# Reshaping a nanobody against a bacterial dehydratase

A methionine with its backbone open to hydrogen bonding marks one strand of this site on 3-hydroxyacyl-ACP dehydratase, a fatty acid synthesis enzyme from Bacteroidota. A 116-residue nanobody was modelled against that strand and the neighbouring helices and loops. Every structure and change in binding described here was computed, and none was measured.

Target sequence: MLHDNLYKIDAFTNVDGKIEASLTIDAAHKIFEGHFPGQPVLPGVCMMQIFKELLEKANGQKLFMYQADSSKFLSMVDPHQTRRLNFVIDYTSTEGYIKANGILKSEDVTFLKLSNCSFKVEIN

Starting nanobody: QLQLVESGGGLVQAGGSMRLSCAASGSTSNYYDGWHRQAPGKQRELVAAIVGGVTIYDDSVKGRFTISRDNTKNTVYLQMNSLKVEDTAVYYCARLELSDKGKIYWGQGTQVTVSS

Residues are numbered sequentially along each chain, not by an antibody scheme. At the start, the nanobody's second binding loop, CDR2, lay along target M65 to A68. CDR1 touched target V45, CDR3 reached the same helix and the target's N-terminus, and the framework met target H35 and F36. Each design mutated the running best nanobody, initially the starting sequence, and was compared with it.

## 1. D100→F

D100 in CDR3 only grazed target M1. With phenylalanine there, the nanobody was predicted to bind worse, and the mutation was dropped. No reliable pose emerged, but a mostly exposed position plausibly suits a charged group better than a hydrophobic ring.

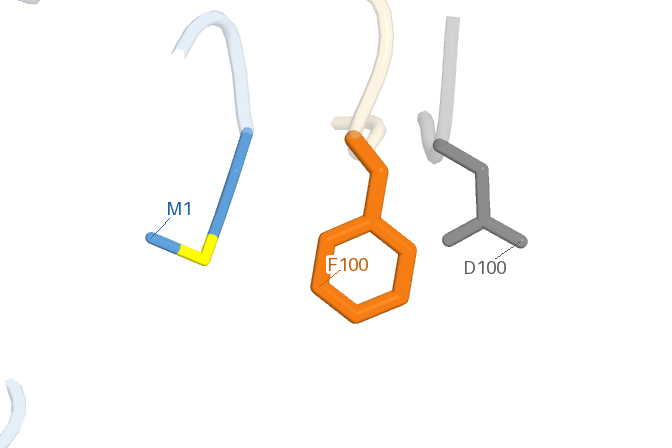
D100→F overlaid on the earlier pose near target M1, with the old side chain gray, the new one orange and the target's residues blue. Throughout, dashed lines are the polar contacts of just the one model drawn; the text goes by what most predictions agree on, which may be fewer bonds.

## 2. V54→A

V54 in CDR2 rested against target M65, Y66, Q67 and A68. Predicted affinity rose when it was trimmed to alanine, making this the running best. A54 gave up target A68, while binder V51 gained contact with target M65 and binder I56 with target M48. Binder K101 lost its backbone hydrogen bond to target N5. The smaller side chain may have let CDR2 settle closer.

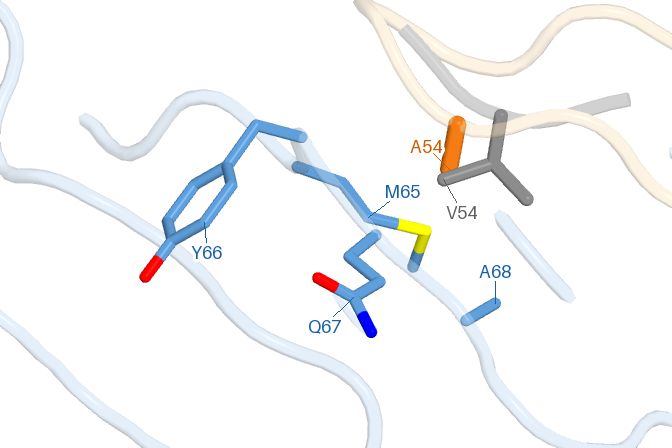
V54→A beside target M65, Y66, Q67 and A68.

## 3. K101→D

K101 in CDR3 touched target N5 and made a backbone hydrogen bond to target H29. Reversing its charge left predicted binding about the same, so lysine stayed. D101 kept the bond but lost N5, and binder I56 picked up target A68, changes that may have offset each other.

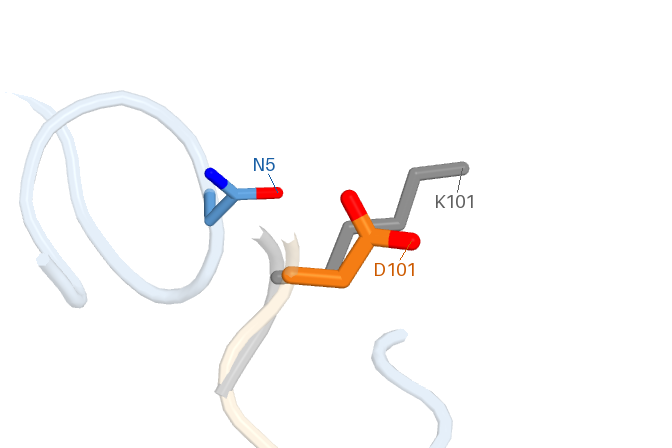
K101→D beside target N5.

## 4. G52→L + G53→L

In CDR2, G52 brushed target F64 and M65, and G53 was hydrogen-bonded to M65 backbone to backbone. The paired leucines were predicted to weaken binding greatly and were discarded. The complex could not be modelled with confidence. Bulk or lost glycine flexibility may have distorted the turn, though neither mutation can be blamed alone.

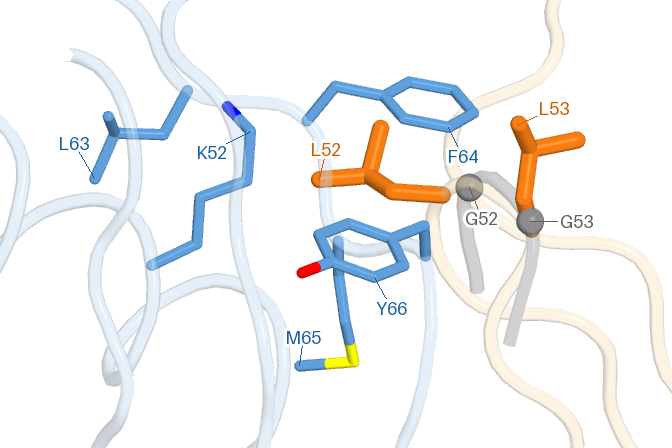
G52→L + G53→L overlaid on the earlier pose, with target K52 and L63 to Y66.

## 5. L98→F

L98 in CDR3 leaned on target Q49 and shared a backbone hydrogen bond with target M1. Predicted affinity fell sharply with phenylalanine, and leucine was retained. Without a dependable pose the cause is uncertain, but a rigid ring may not fit where leucine did.

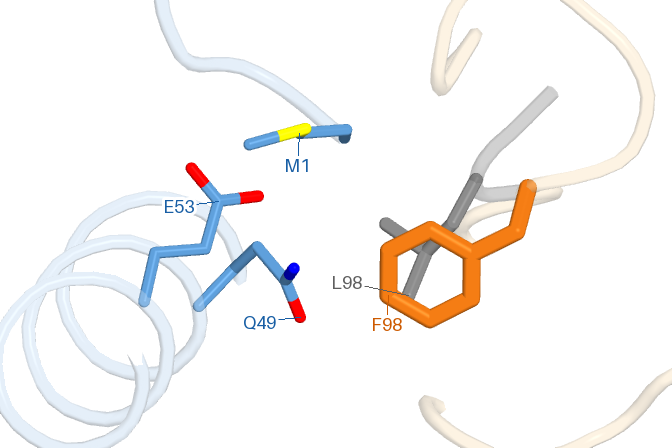
L98→F with target M1, Q49 and E53.

## 6. I56→V

I56 in CDR2 sat against target M48. Shortening it to valine had a positive predicted effect, and the mutation joined V54→A in the running best. V56 still reached M48, while framework W106 gained target P43. A smaller hydrophobic side chain perhaps let the whole nanobody seat more snugly.

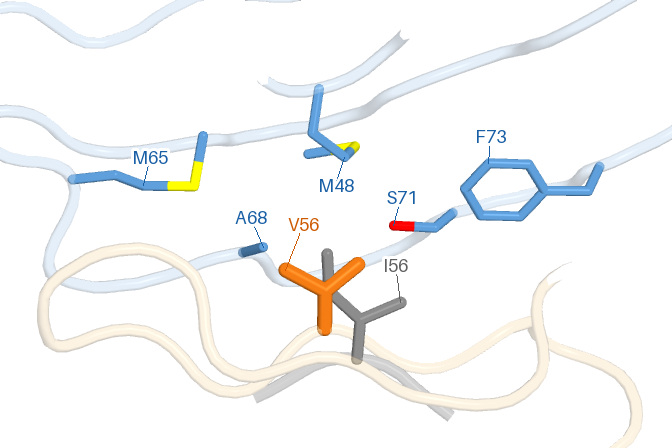
I56→V among target M48, M65, A68, S71 and F73.

## 7. K101→D

The charge reversal recurred in the updated running best, where binder K101 touched target N5. This time the design was predicted to bind worse and was set aside. D101 made a backbone hydrogen bond to target H29, and binder L98 gained target L2. Target S71 gained a hydrogen bond with binder Y57 but lost one with binder D59. These trades do not clearly explain the result, which suggests that a mutation's effect depends on its background.

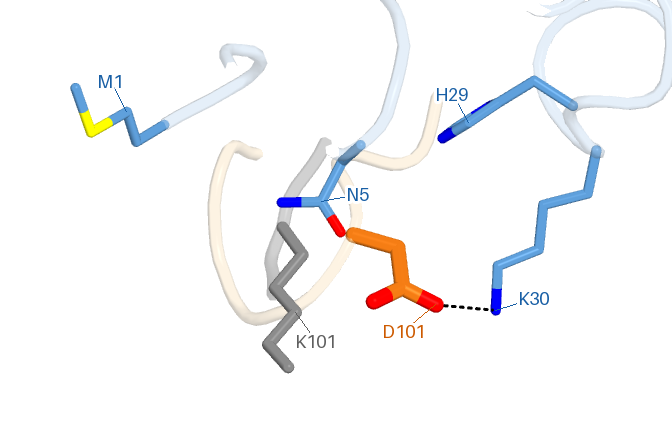
K101→D with target M1, N5, H29 and K30.

## 8. A49→E

A49, at the base of CDR2, scarcely reached target V45. The predicted effect of glutamate was negative, so alanine remained. E49 merely skirted target V45, M48 and F73, probably a poor, greasy setting for a charge. Binder Y31 gained contacts around target F64, but losses included the backbone bond between binder A54 and target M65.

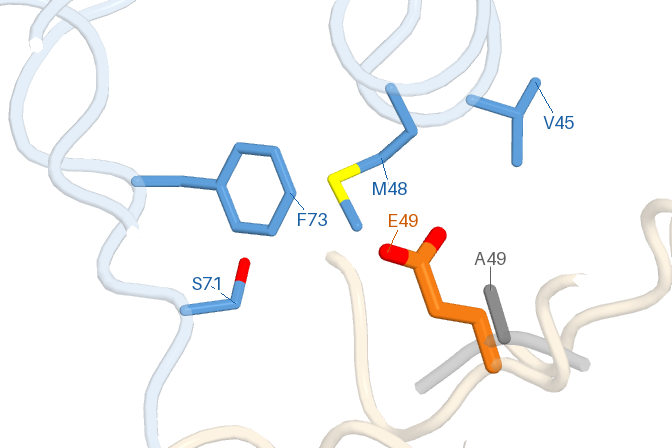
A49→E near target V45, M48, S71 and F73.

## 9. G53→D

Binder G53 held target M65 through a backbone hydrogen bond. Aspartate was predicted to weaken binding severely and was not kept. The bond survived, and D53 even added packing against target F64 and Y66, so the new contacts do not explain the drop. The turn may need a backbone shape that glycine adopts most easily.

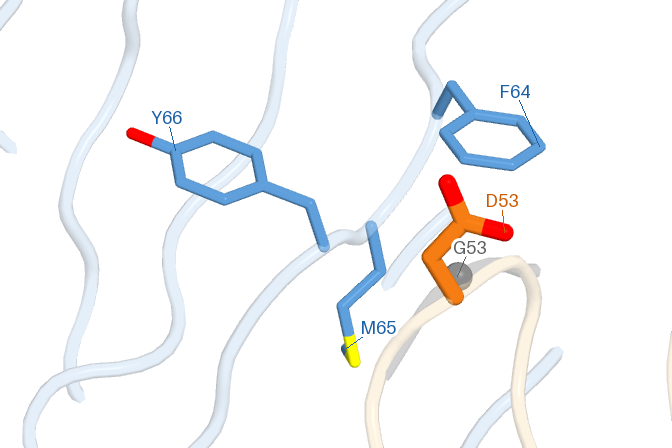
G53→D beside target F64, M65 and Y66.

## 10. D58→P

D58 in CDR2 lay against target F73 and hydrogen-bonded to its backbone. Proline lowered predicted affinity, leaving the running best unchanged. P58 hardly met target S71 and F73. Although binder V56 gained F73, binder D59 lost its hydrogen bonds to target S70 and S71. Proline probably both removed a polar anchor and displaced its neighbour.

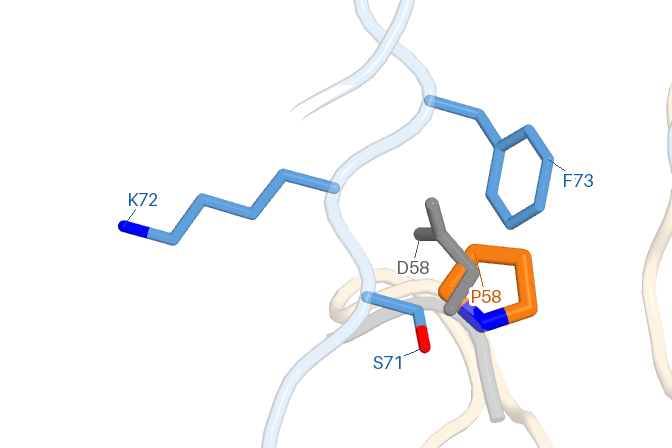
D58→P beside target S71, K72 and F73.

## 11. G102→S

G102 in CDR3 made glancing contact with target L2, H29 and I31. The serine design was predicted to bind worse and went no further. S102 came near target M1 and N5 too, without packing firmly. Binder Y32 gained target V45, but binder Q43, D58 and D59 lost contacts, hinting at an unhelpful shift across the interface.

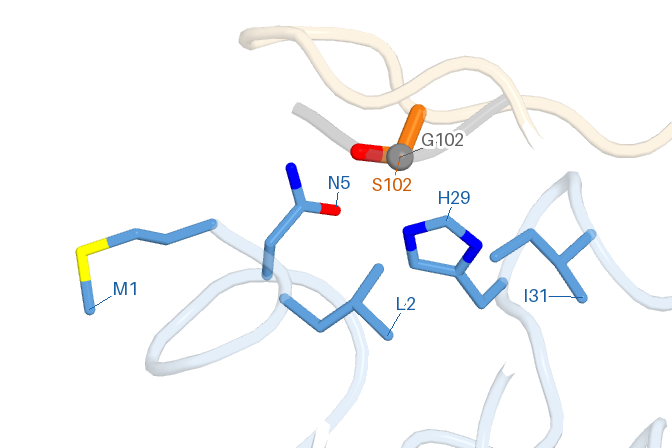
G102→S among target M1, L2, N5, H29 and I31.

## 12. V56→Y + L98→D

Binder V56 touched target M48, while binder L98 met target Q49 and the backbone of M1. Together the mutations had a strongly negative predicted effect, and both were dropped. No trustworthy pose was found. Tyrosine may have crowded a position where less bulk had helped, or aspartate may have forfeited leucine's packing.

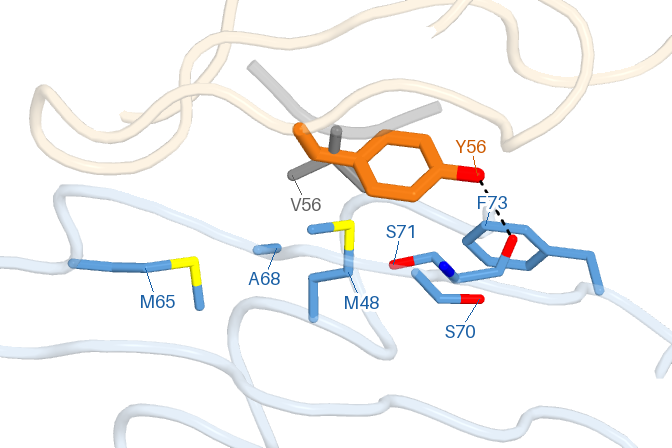
V56→Y with target M48, M65, A68, S70, S71 and F73.

## 13. A54→G + L96→F

Binder A54 lay along target M65 to Q67, with a backbone bond to M65, and L96 in CDR3 covered target V45 and C46. Predicted affinity fell steeply, and the pair was rejected. The nanobody's placement was uncertain. Glycine could have loosened CDR2, or phenylalanine could have collided with the helix, but the effects cannot be separated.

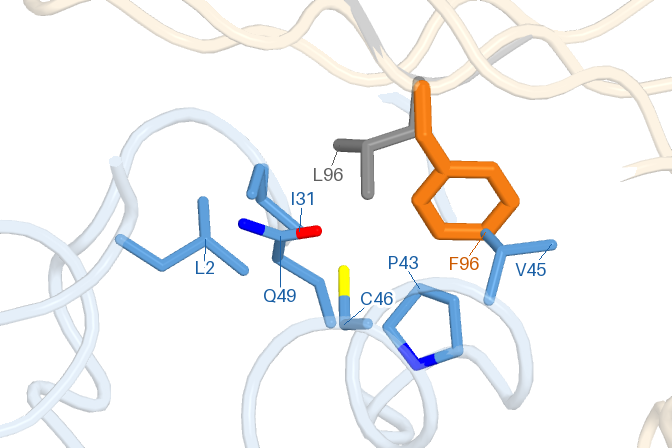
L96→F overlaid on the earlier pose, with target L2, I31, P43, V45, C46 and Q49.

## 14. Y32→F

Y32 in CDR1 both rested on target Q49 and hydrogen-bonded to it. Removing its hydroxyl was predicted to weaken binding, so tyrosine stayed. F32 kept the packing without the bond, and binder L96 gained target L2. The lost polar link was the likely cost.

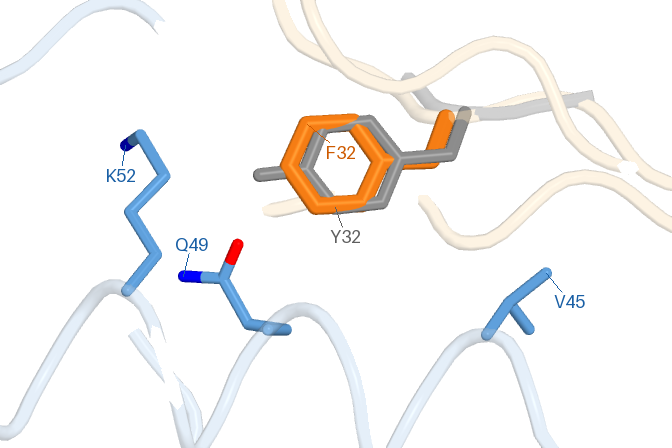
Y32→F beside target V45, Q49 and K52.

## 15. A54→W

Binder A54 fitted against target M65, Y66 and Q67 and bonded to the M65 backbone. With tryptophan, the design was predicted to bind far worse and was abandoned. It gave no reliable pose. Since alanine had also outperformed valine, there is probably little room beside this strand.

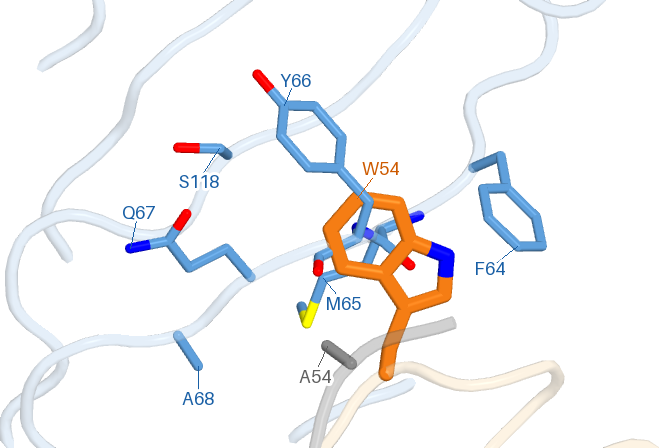
A54→W overlaid on the earlier pose, with target F64 to A68 and S118.

## 16. G52→D + G102→P

Both binder glycines made only faint contact, G52 with target F64 and M65, and G102 with target L2, H29 and I31. The pair was predicted to strengthen binding and entered the running best.

Binder D52 formed a salt bridge with target K52, packed against target F64 and M65, and hydrogen-bonded to the M65 backbone. Binder P102 settled onto target L2 and N5. Binder K101 let go of N5, while binder Y32 gained a hydrogen bond to target K52. Charge pairing and a stiffer CDR3 are both plausible reasons, but neither mutation was tested alone.

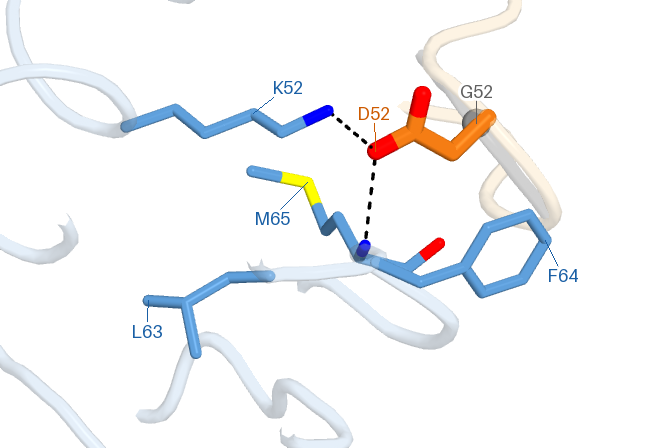
G52→D with target K52, L63, F64 and M65.

## 17. D52→T + L96→M

Binder D52 engaged target K52, F64 and M65, and binder L96 sat on target V45 and C46. The predicted effect was large and negative, so neither mutation was carried forward. No pose could be assigned confidently. Threonine cannot form a salt bridge, and flexible methionine may fill leucine's space poorly; either or both could be responsible.

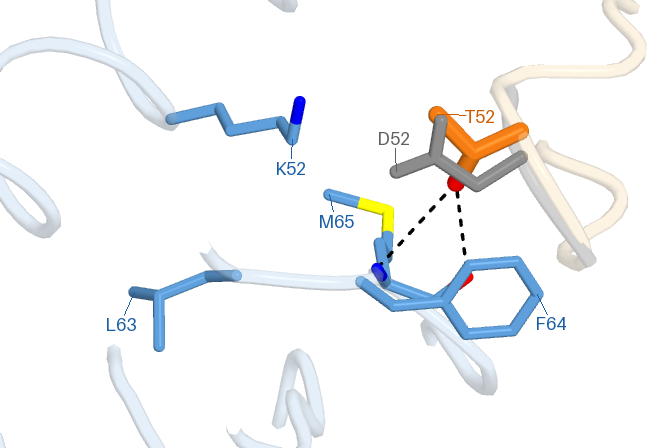
D52→T with target K52, L63, F64 and M65.

## 18. K103→Y

K103 in CDR3 just brushed target I31. Predicted affinity was essentially unchanged with tyrosine, and the running best stood. Y103 lay against target K30, a peripheral contact that apparently added little.

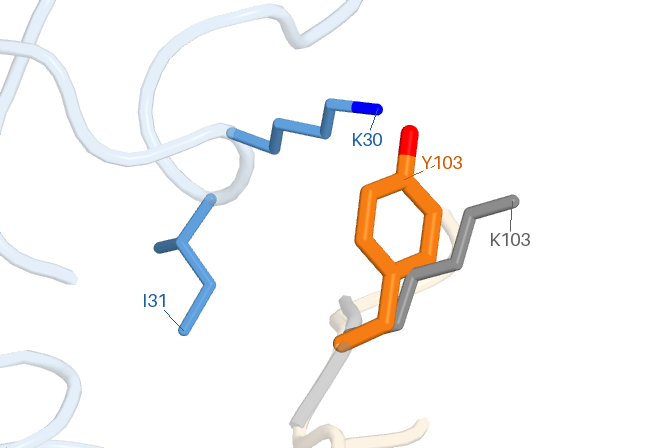
K103→Y beside target K30 and I31.

## What the predictions favor

The best design overall was design 16, carrying G52→D + V54→A + I56→V + G102→P. It was predicted to bind far better than the start, with a confidently modelled interface.

Final nanobody: QLQLVESGGGLVQAGGSMRLSCAASGSTSNYYDGWHRQAPGKQRELVAAIVDGATVYDDSVKGRFTISRDNTKNTVYLQMNSLKVEDTAVYYCARLELSDKPKIYWGQGTQVTVSS

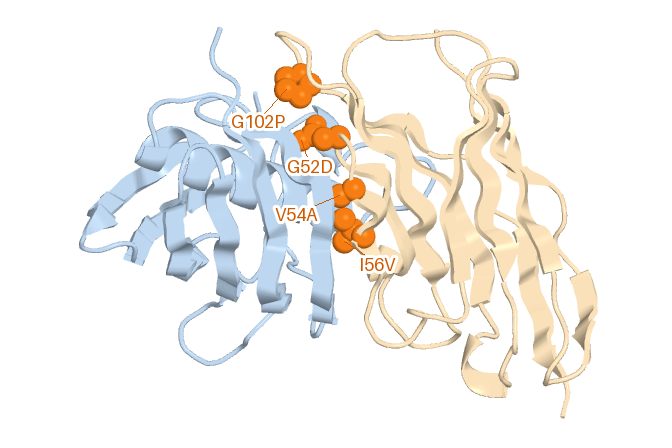
The whole final complex, with the target pale blue, the nanobody pale orange and the side chains that differ from the start as orange spheres.

The predictions favor a compact CDR2 against the target strand. Glycine at binder position 53 and alanine at 54 pair their backbones with target M65, and valine at 56 covers target M48. Aspartate at binder position 52, facing target K52, and proline at 102, against target L2 and N5, are supported as a pair.

They also favor keeping the polar anchors: binder Y32 with its hydroxyl toward target Q49 and K52, and binder D58 and D59 along target S70 to F73. Hydrophobic packing comes from binder L96 on target V45 and C46, and binder L98 on target L2 and Q49, although L96 was never mutated alone. Binder L46, V51, I104 and W106 extend that surface but went untested.

The changes to avoid, by these predictions, are bulk in the CDR2 turn, aspartate at binder position 53, glutamate at 49, proline at 58, serine at 102 and phenylalanine at 32, 98 or 100. Aspartate at 101 is neutral at best. Overall, the modelled site prefers close backbone pairing, modest hydrophobic side chains and polar groups with a partner in reach.